Minibinder variants against a Burkholderia globin

The target was a globin from Burkholderia.

Target sequence: MTNYEEIFLESYRRLTGDDNGELFFDRFYDIFLNTSTDIRAKFAHTEMTRQKQMMRKSFFHLLNLYRTKVTSDYLERIAVEHGPARLAIPEYMFNAWRSAILATVRELDARHFDVTVEIAWAMTIAPGLEFMRQMSTHGTRENASAEPSPAGPVAGKQP

Starting minibinder: MKEFKLDQEQTEIFRYIYERFKDQGLTAKELAKMFLADIADLDVDPSLIEVVEENGRIIIKVYEN

Predicted structure:
């Protein structure tokens, strides 16, 4: 039986292990922000060094959801932020986020990249993206946390 | 027969990967086998798999020997 978690972790370690993901997330945002003018506009007033740090943190929570099937308070706050009452992120931006992640992996892990690596990445991030989609289409779960949600895996915080 | 209805994100991923690798010989049945290994911990011969689309979602049907 193919172990897609192990394949993902090996790829992730190759791509992020030497520099705490700096190159990977720099490249990801370059690709993502060039997907459309609407996406770029969402980040027009965003300090990108902090945005990349938040994305690294968000990514650990996405991985944990995949592994354990248990959401976190962090992911729930992010889902509320992307929902209709806050940022109201359209579905195509979630798709663009996924595509940009996968394109970054294709570029930076090219020597190891094949259908197996692409499935491993796509399926690892899928539960978190499905959670975000469900929260944005079924209404917003209320989060009692006082902290403002940082930008999640899709869009930066609106001004 | 068992059915595995992919959620929306899984359906989008299936379509995306199929389009990228079909010209390299990937079949829908082979891709469905890979999905079943992840989402259901199943190792199913592609000859027992049927992939259909209903209401915008992919359904993986698995037949018994």
């Amino acid at each position: 039986m193919t172990n897609y978690e192990e394949i993902f972790l090996e790829s992730y370690r190759r791509l992020t292990g030497d520099d705490n993901g700096e190159l990977f997330f720099d490249r990801f945002y370059d690709i993502f922000l060039n997907t459309s003018t609407d996406i770029r506009a969402k980040f027009a007033h965003t300090e990108m060094t902090r945005q990349k740090q938040m994305m690294r943190k968000s990514f650990f929570h996405l991985l944990n959801l995949y592994r354990t099937k248990v959401t976190s308070d962090y992911l729930e706050r992010i889902a509320v932020e992307h929902g209709p009452a806050r940022l109201a992120i359209p579905e195509y931006m979630f798709n663009a986020w996924r595509s940009a992640i996968l394109a970054t992996v294709r570029e930076l892990d090219a020597r190891h990249f094949d259908v197996t690596v692409e499935i491993a990445w796509a399926m690892t991030i899928a539960p978190g993206l499905e959670f975000m989609r469900q929260m944005s289409t079924h209404g917003t779960r209320e989060n009692a946390s006082a902290e403002p949600s940082p930008a999640g895996p899709v869009a930066g915080k609106q001004p | 027969m068992k059915e595995f209805k992919l959620d929306q994100e899984q359906t989008e991923i299936f379509r995306y990967i199929y389009e990228r690798f079909k010209d390299q010989g990937l079949t829908a049945k082979e891709l469905a086998k890979m999905f079943l290994a992840d989402i259901a911990d199943l190792d199913v011969d592609p000859s027992l798999i049927e992939v259909v689309e209903e209401n915008g979602r992919i359904i993986i049907k698995v037949y018994e020997n």

All structures and outcomes below were predicted by a model rather than measured, and real binding may differ.

The first variant was Q10I+D41F. Gln10, on the binder's first helix, grazed target Met123, and Asp41, in a binder loop, grazed target Met1. In predicted binding, the variant underperformed the starting design, which remained the baseline. The model could not place it reliably on the target. Two hydrophobic side chains at the rim may have found little to cover them, but their effects could not be separated.

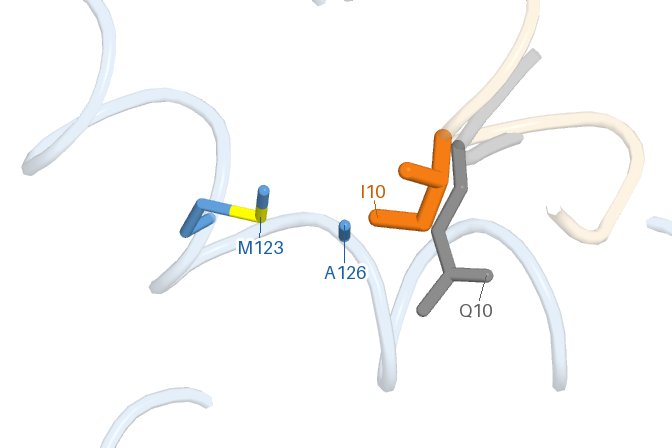
Q10I is shown near target Met123 and Ala126, with the old side chain in gray, the new one in orange and target residues in blue. Each close-up shows one of several predicted models, with close polar atoms joined by dashes; the description keeps to bonds found in a majority of the models.

Y16N+D43V replaced the binder's first-helix Tyr16, which lay against target Leu102 and hydrogen-bonded to target Arg106, and its loop residue Asp43, which rested on target Met1. The variant was dropped, as it was predicted to bind worse. No dependable binding mode emerged. Asparagine is probably too short to do both jobs of the tyrosine, though Val43 may also have cost something.

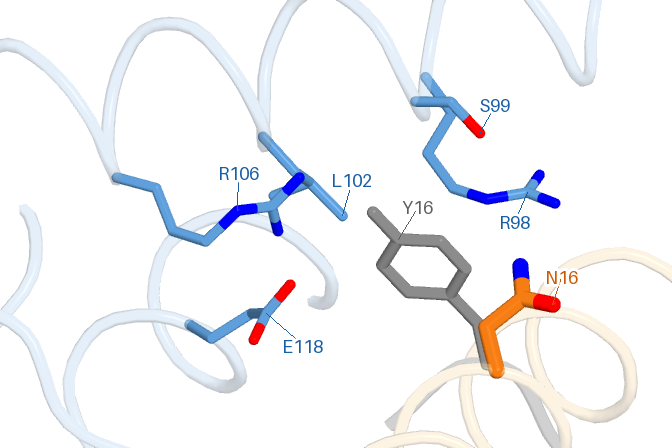
Y16N is overlaid on the earlier design's pose, near target Leu102, Arg106 and Glu118.

I17K changed a first-helix isoleucine that sat against target Glu118 and Ile119. It left the design a weaker predicted binder and was not kept. The variant's position on the target was uncertain. Although lysine might pair with a glutamate, this site likely needs a nonpolar surface against Ile119, where burying a charge would be costly.

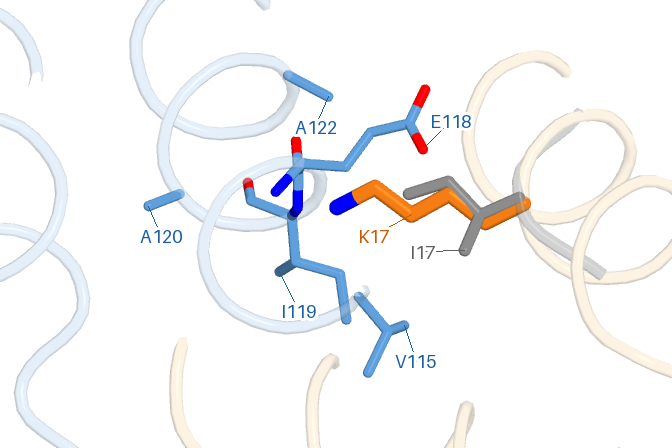
I17K is overlaid on the earlier design's pose, near target Glu118, Ile119 and Ala122.

E9W+R20N altered both ends of the first helix. Binder Glu9 formed salt bridges with target Arg98 and Arg133, lay against Ala126, Leu129 and Glu130, and made a backbone hydrogen bond with Glu130. Binder Arg20 formed a salt bridge with target Glu118 while touching the like-charged Arg106. When the pair was introduced, predicted binding weakened, so the baseline stood. The model settled on no clear complex. The lost charge pairs were a plausible cause, with neither mutation singled out.

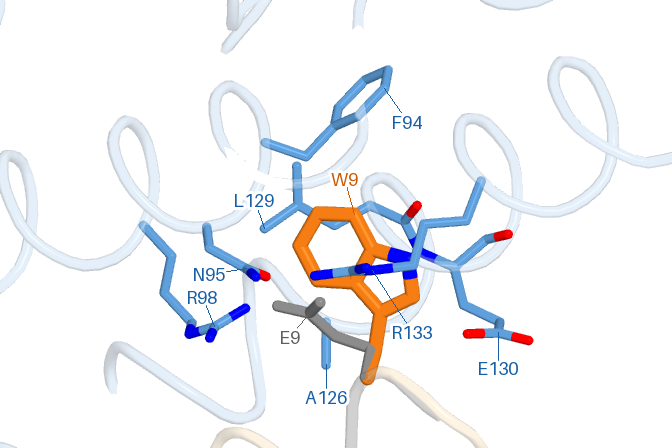
E9W is overlaid on the earlier design's pose, among target Arg98, Leu129, Glu130 and Arg133.

M34V+D43M changed the binder's Met34, which reached from the second helix to target Val115 and Ile119, and its Asp43, next to target Met1. Per the model, binding moved downward from the baseline, and both mutations were discarded. No reliable contacts could be read. Valine is shorter than methionine and less suited to a helix, which may have mattered, as may the loss of the aspartate.

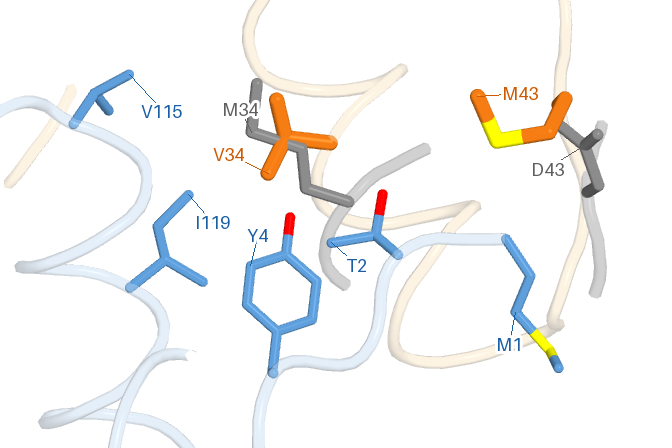
M34V+D43M is shown with target Met1, Tyr4, Val115 and Ile119.

D7T+F21Y replaced the binder's loop residue Asp7, which pressed against the like-charged target Glu130, and its first-helix Phe21, which contacted target Asp114, Val115 and Glu118. Predicted affinity went up sharply, and this variant became the baseline. Thr7 only brushed Glu130, while Tyr21 stayed against Val115 and hydrogen-bonded to Glu118. Binder Glu12 also gained a salt bridge with target Arg133. Relief of charge repulsion and the new hydrogen bond could both have contributed.

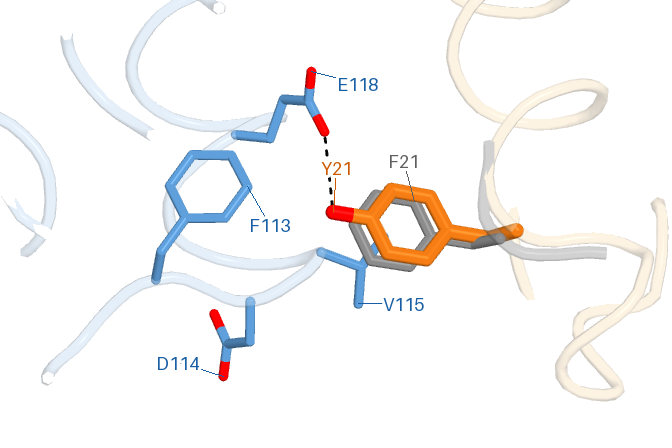
F21Y is shown with target Asp114, Val115 and Glu118.

Q10S shortened binder Gln10, which in the new baseline rested against target Met123. The variant's modelled binding fell short of the baseline's, and glutamine was retained. Ser10 made no lasting contact, and two others disappeared: binder Ile13 with target Met123, and binder Arg20 with target Arg106. The glutamine may therefore have helped seat the whole helix.

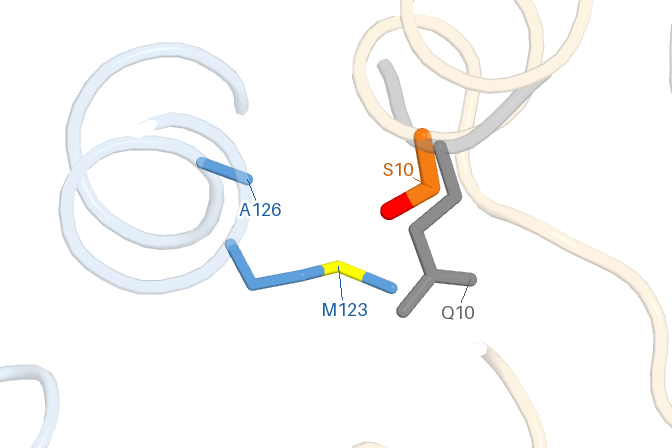
Q10S is shown with target Met123 and Ala126.

I13L swapped the binder's Ile13, midway along the first helix and nestled against target Ala122 and Met123, for its isomer. The variant was rejected, with far worse predicted binding. The model could not dock it with confidence. Since the two residues match in size and are similarly hydrophobic, the site seemed sensitive to where the side chain branches.

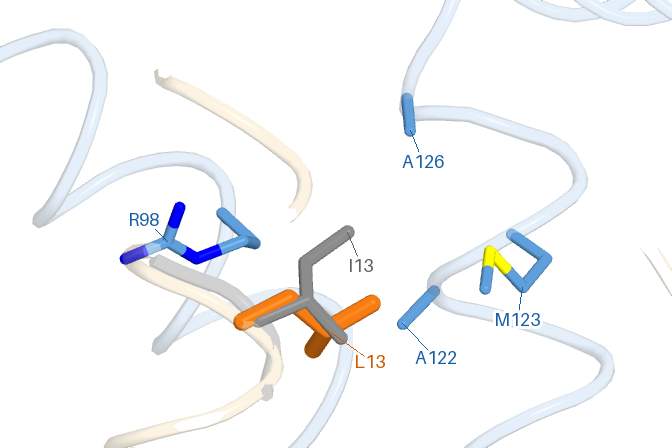
I13L is shown with target Ala122, Met123 and Ala126.

Q10M+F35Y changed two binder residues that contacted target Met123, Gln10 from the first helix and Phe35 from the second. The pair made for a much weaker binder in the prediction and was set aside. Both new residues still met Met123, and Met10 also reached target Ala126. Binder Glu9 gained contact with target Arg98, but binder Ile13 lost Met123. Either mutation may have displaced Ile13, or the tyrosine hydroxyl may have been ill suited to nonpolar surroundings.

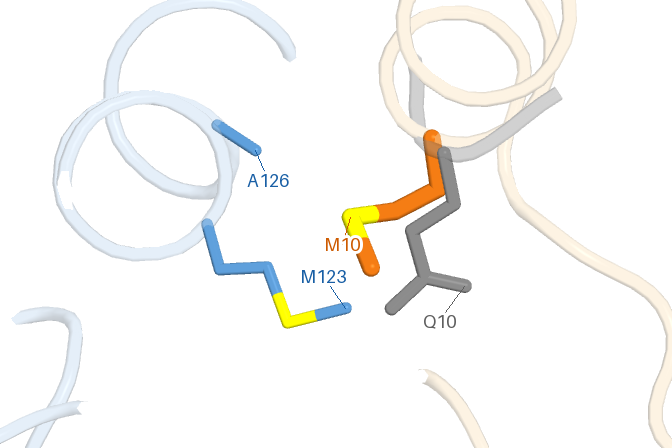
Q10M is shown with target Met123 and Ala126.

I13M put a longer, unbranched side chain where binder Ile13 met target Ala122 and Met123. With it introduced, computed binding was greatly weakened, and isoleucine stayed. Met13 touched target Arg98, Ala122, Ile125 and Ala126 but no longer Met123, which binder Ile39 now contacted. A wider reach apparently did not make up for the isoleucine's compact fit.

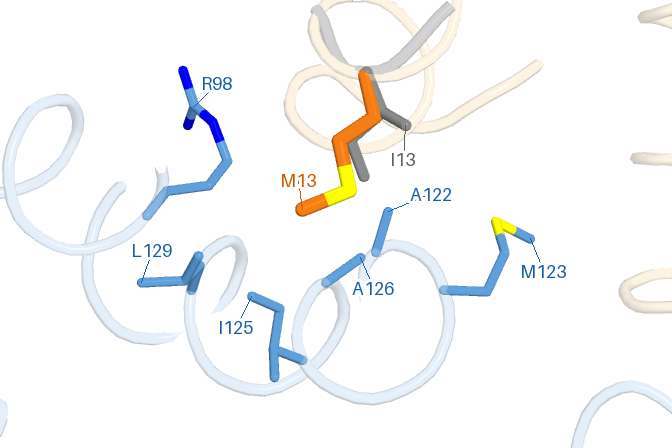
I13M is shown with target Arg98, Ala122, Met123, Ile125 and Ala126.

D43L replaced only the binder's loop aspartate that leaned on target Met1. According to the model, binding moved downward, and the baseline was unchanged. Leu43 hardly reached Met1. Aspartate may support the loop's shape better than a hydrophobic residue does, which would also fit the paired variants carrying valine or methionine here.

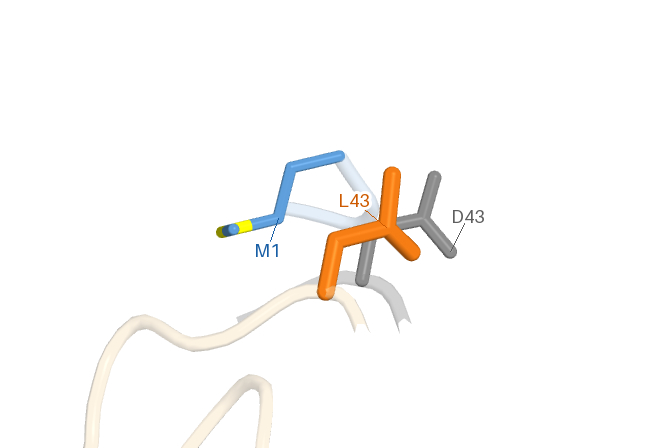
D43L is shown with target Met1.

I13Y placed an aromatic ring at binder Ile13, opposite target Ala122 and Met123. Predicted affinity went down steeply, and the mutation was not carried forward. No trustworthy arrangement of the complex was found. Tyrosine was probably too bulky for a site where leucine and methionine had already fitted poorly.

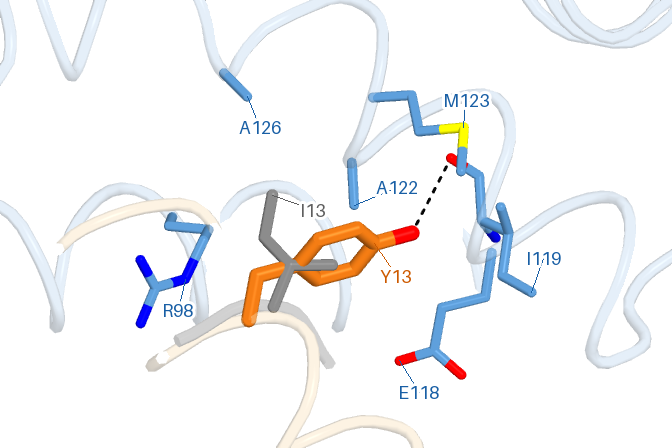
I13Y is shown with target Ile119, Ala122, Met123 and Ala126.

Y21F+I39E removed the hydroxyl from binder Tyr21, which touched target Val115 and hydrogen-bonded to Glu118, and put a charge at second-helix Ile39, which skimmed target Met123. In predicted binding, the variant trailed the baseline by a wide margin and was discarded. Its placement was unresolved. The lost hydrogen bond, a carboxylate near the nonpolar Met123, or both could have been responsible.

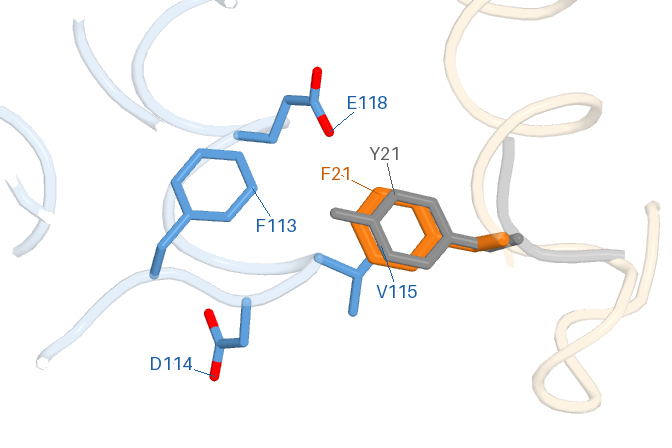
Y21F is shown with target Asp114, Val115 and Glu118.

E12L replaced a first-helix glutamate that formed salt bridges with target Arg98 and Arg133 but also lay close to target Glu91. The variant was a keeper, predicted to bind better, and became the baseline. Leu12 made only glancing contact with target Asn95, Arg98 and Arg133. Removing the repulsion from Glu91, perhaps aided by leucine's preference for helices, seemed to outweigh the lost salt bridges.

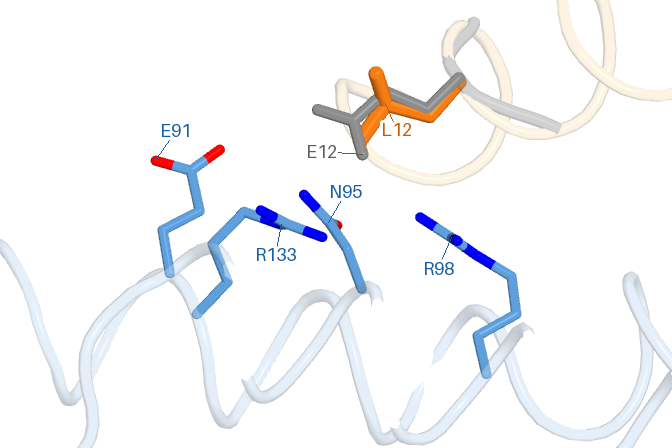
E12L is shown with target Glu91, Asn95, Arg98 and Arg133.

Q8M changed binder Gln8, which lay against target Arg133 at the start of the first helix. It left the design about as good a binder in the model and was not adopted. Met8 only brushed target Glu130, suggesting that the glutamine's contact at this edge had contributed little.

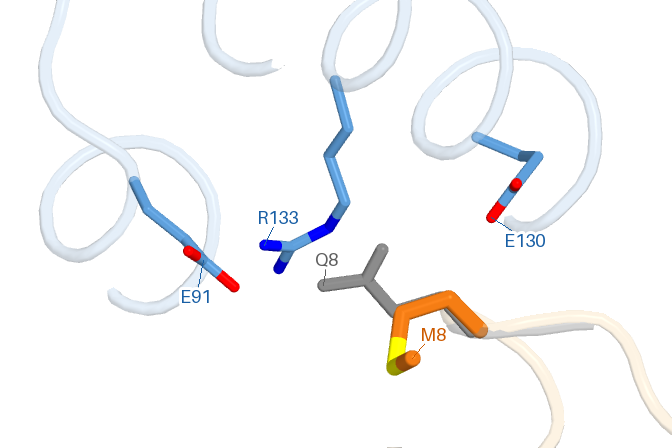
Q8M is shown with target Glu91, Glu130 and Arg133.

D41K reversed the charge of the binder's loop residue Asp41, which was in marginal contact with target Met1. When it was introduced, predicted binding improved, and the variant became the baseline. Lys41 touched Met1 just as lightly, and binder Asp38 lost its contact with target Met123, so the contacts did not explain the gain. A longer-range benefit from making an acidic binder less negative was one possibility.

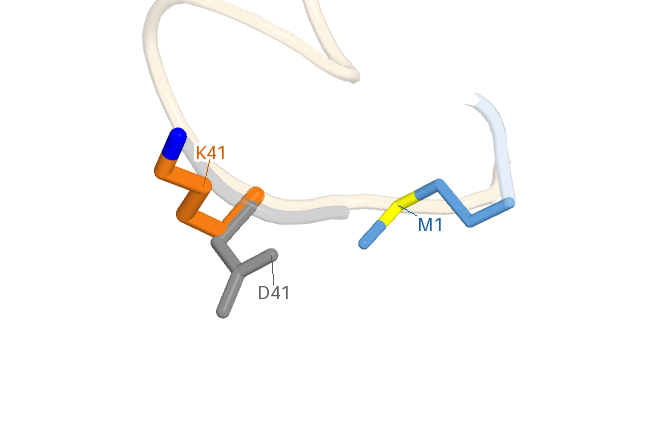
D41K is shown with target Met1.

T11S trimmed a methyl group from binder Thr11, a first-helix residue with no persistent target contact. Per the model, binding moved neither up nor down to any real degree, and threonine was kept. Ser11 also stayed clear of the target, which likely explained the tolerance.

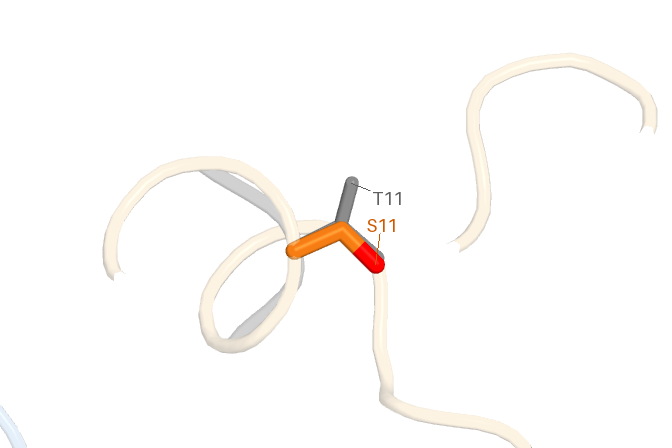
T11S is shown, with no target residue near enough to be drawn.

I13L+I17M changed two isoleucines a turn apart on the binder's first helix, Ile13 against target Ala122 and Met123 and Ile17 against target Glu118 and Ile119. Predicted affinity dropped a long way, and the baseline held. Both replacements kept those partners, and binder Asp38 and Ile39 gained contact with Met123. However, binder Glu9 and Arg20 lost their packing against target Arg98 and Arg106 respectively, and binder Tyr16 lost its hydrogen bond to Arg106. The helix may have shifted. I13L alone had been very damaging in an earlier baseline, so the part played by Met17 remained unknown.

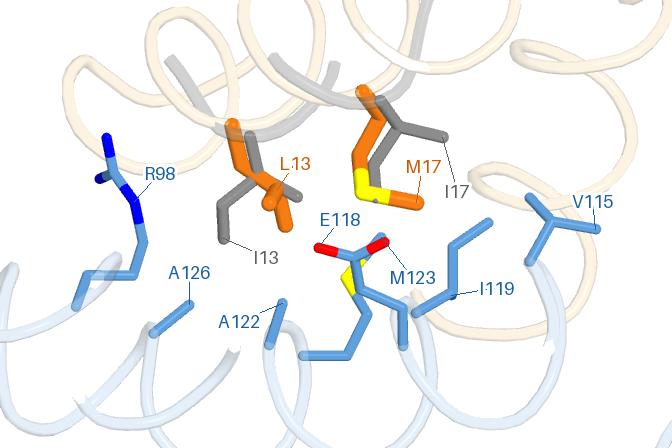
I13L+I17M is shown with target Glu118, Ile119, Ala122 and Met123.

M34K put a charge at binder Met34, which covered target Val115 and Ile119 from the second helix. The variant's predicted binding paralleled the baseline's, and methionine stayed. Lys34 kept only the contact with Ile119, and binder Glu9 no longer packed against target Arg98. Lysine's long hydrocarbon stem probably stood in for methionine, as the shorter valine may have been unable to do.

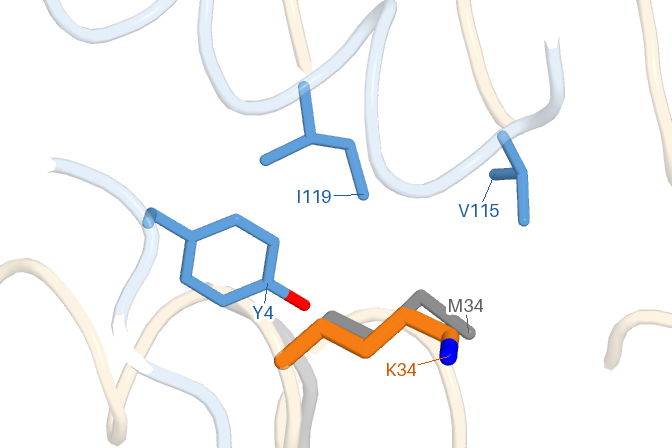
M34K is shown with target Tyr4, Val115 and Ile119.

The best design overall carried D7T+E12L+F21Y+D41K. It was predicted to bind far better than the start, with a confidently modelled interface.

Final sequence: MKEFKLTQEQTLIFRYIYERYKDQGLTAKELAKMFLADIAKLDVDPSLIEVVEENGRIIIKVYEN

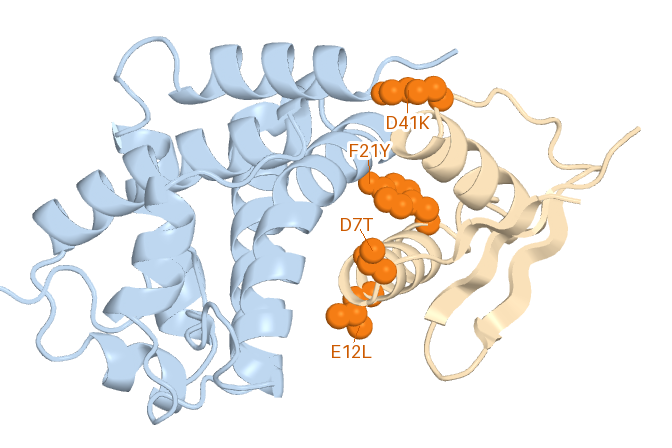
The whole final complex is shown with the target in pale blue, the binder in pale orange and the side chains that differ from the start as orange spheres.

The predictions favored a binder whose first helix laid closely fitting nonpolar side chains on target Ile119, Ala122 and Met123. Binder position 13 called for isoleucine, since leucine, methionine and tyrosine all fared far worse. Isoleucine was also preferred to lysine at 17, and glutamine to serine at 10. From the second helix, Leu31, Met34 and Phe35 covered the same patch, although Leu31 was never varied, Phe35 changed only in a pair, and position 34 accepted a long charged side chain.

Around that core, the favored designs matched the target's charges with polar partners: binder Glu9 with target Arg98 and Arg133, binder Tyr16 with target Arg106 and Glu118, and binder Arg20 and Tyr21 with Glu118. Support for these came from contacts and paired mutations. At the edges, the model preferred leucine at 12, lysine at 41, aspartate at 43 and, together with Tyr21, threonine at 7, while positions 8 and 11 tolerated the changes tried. The predictions argued against reshaping Ile13, putting a charge at 17, making position 43 hydrophobic, or leaving acidic binder residues at 7 and 12 beside target Glu130 and Glu91.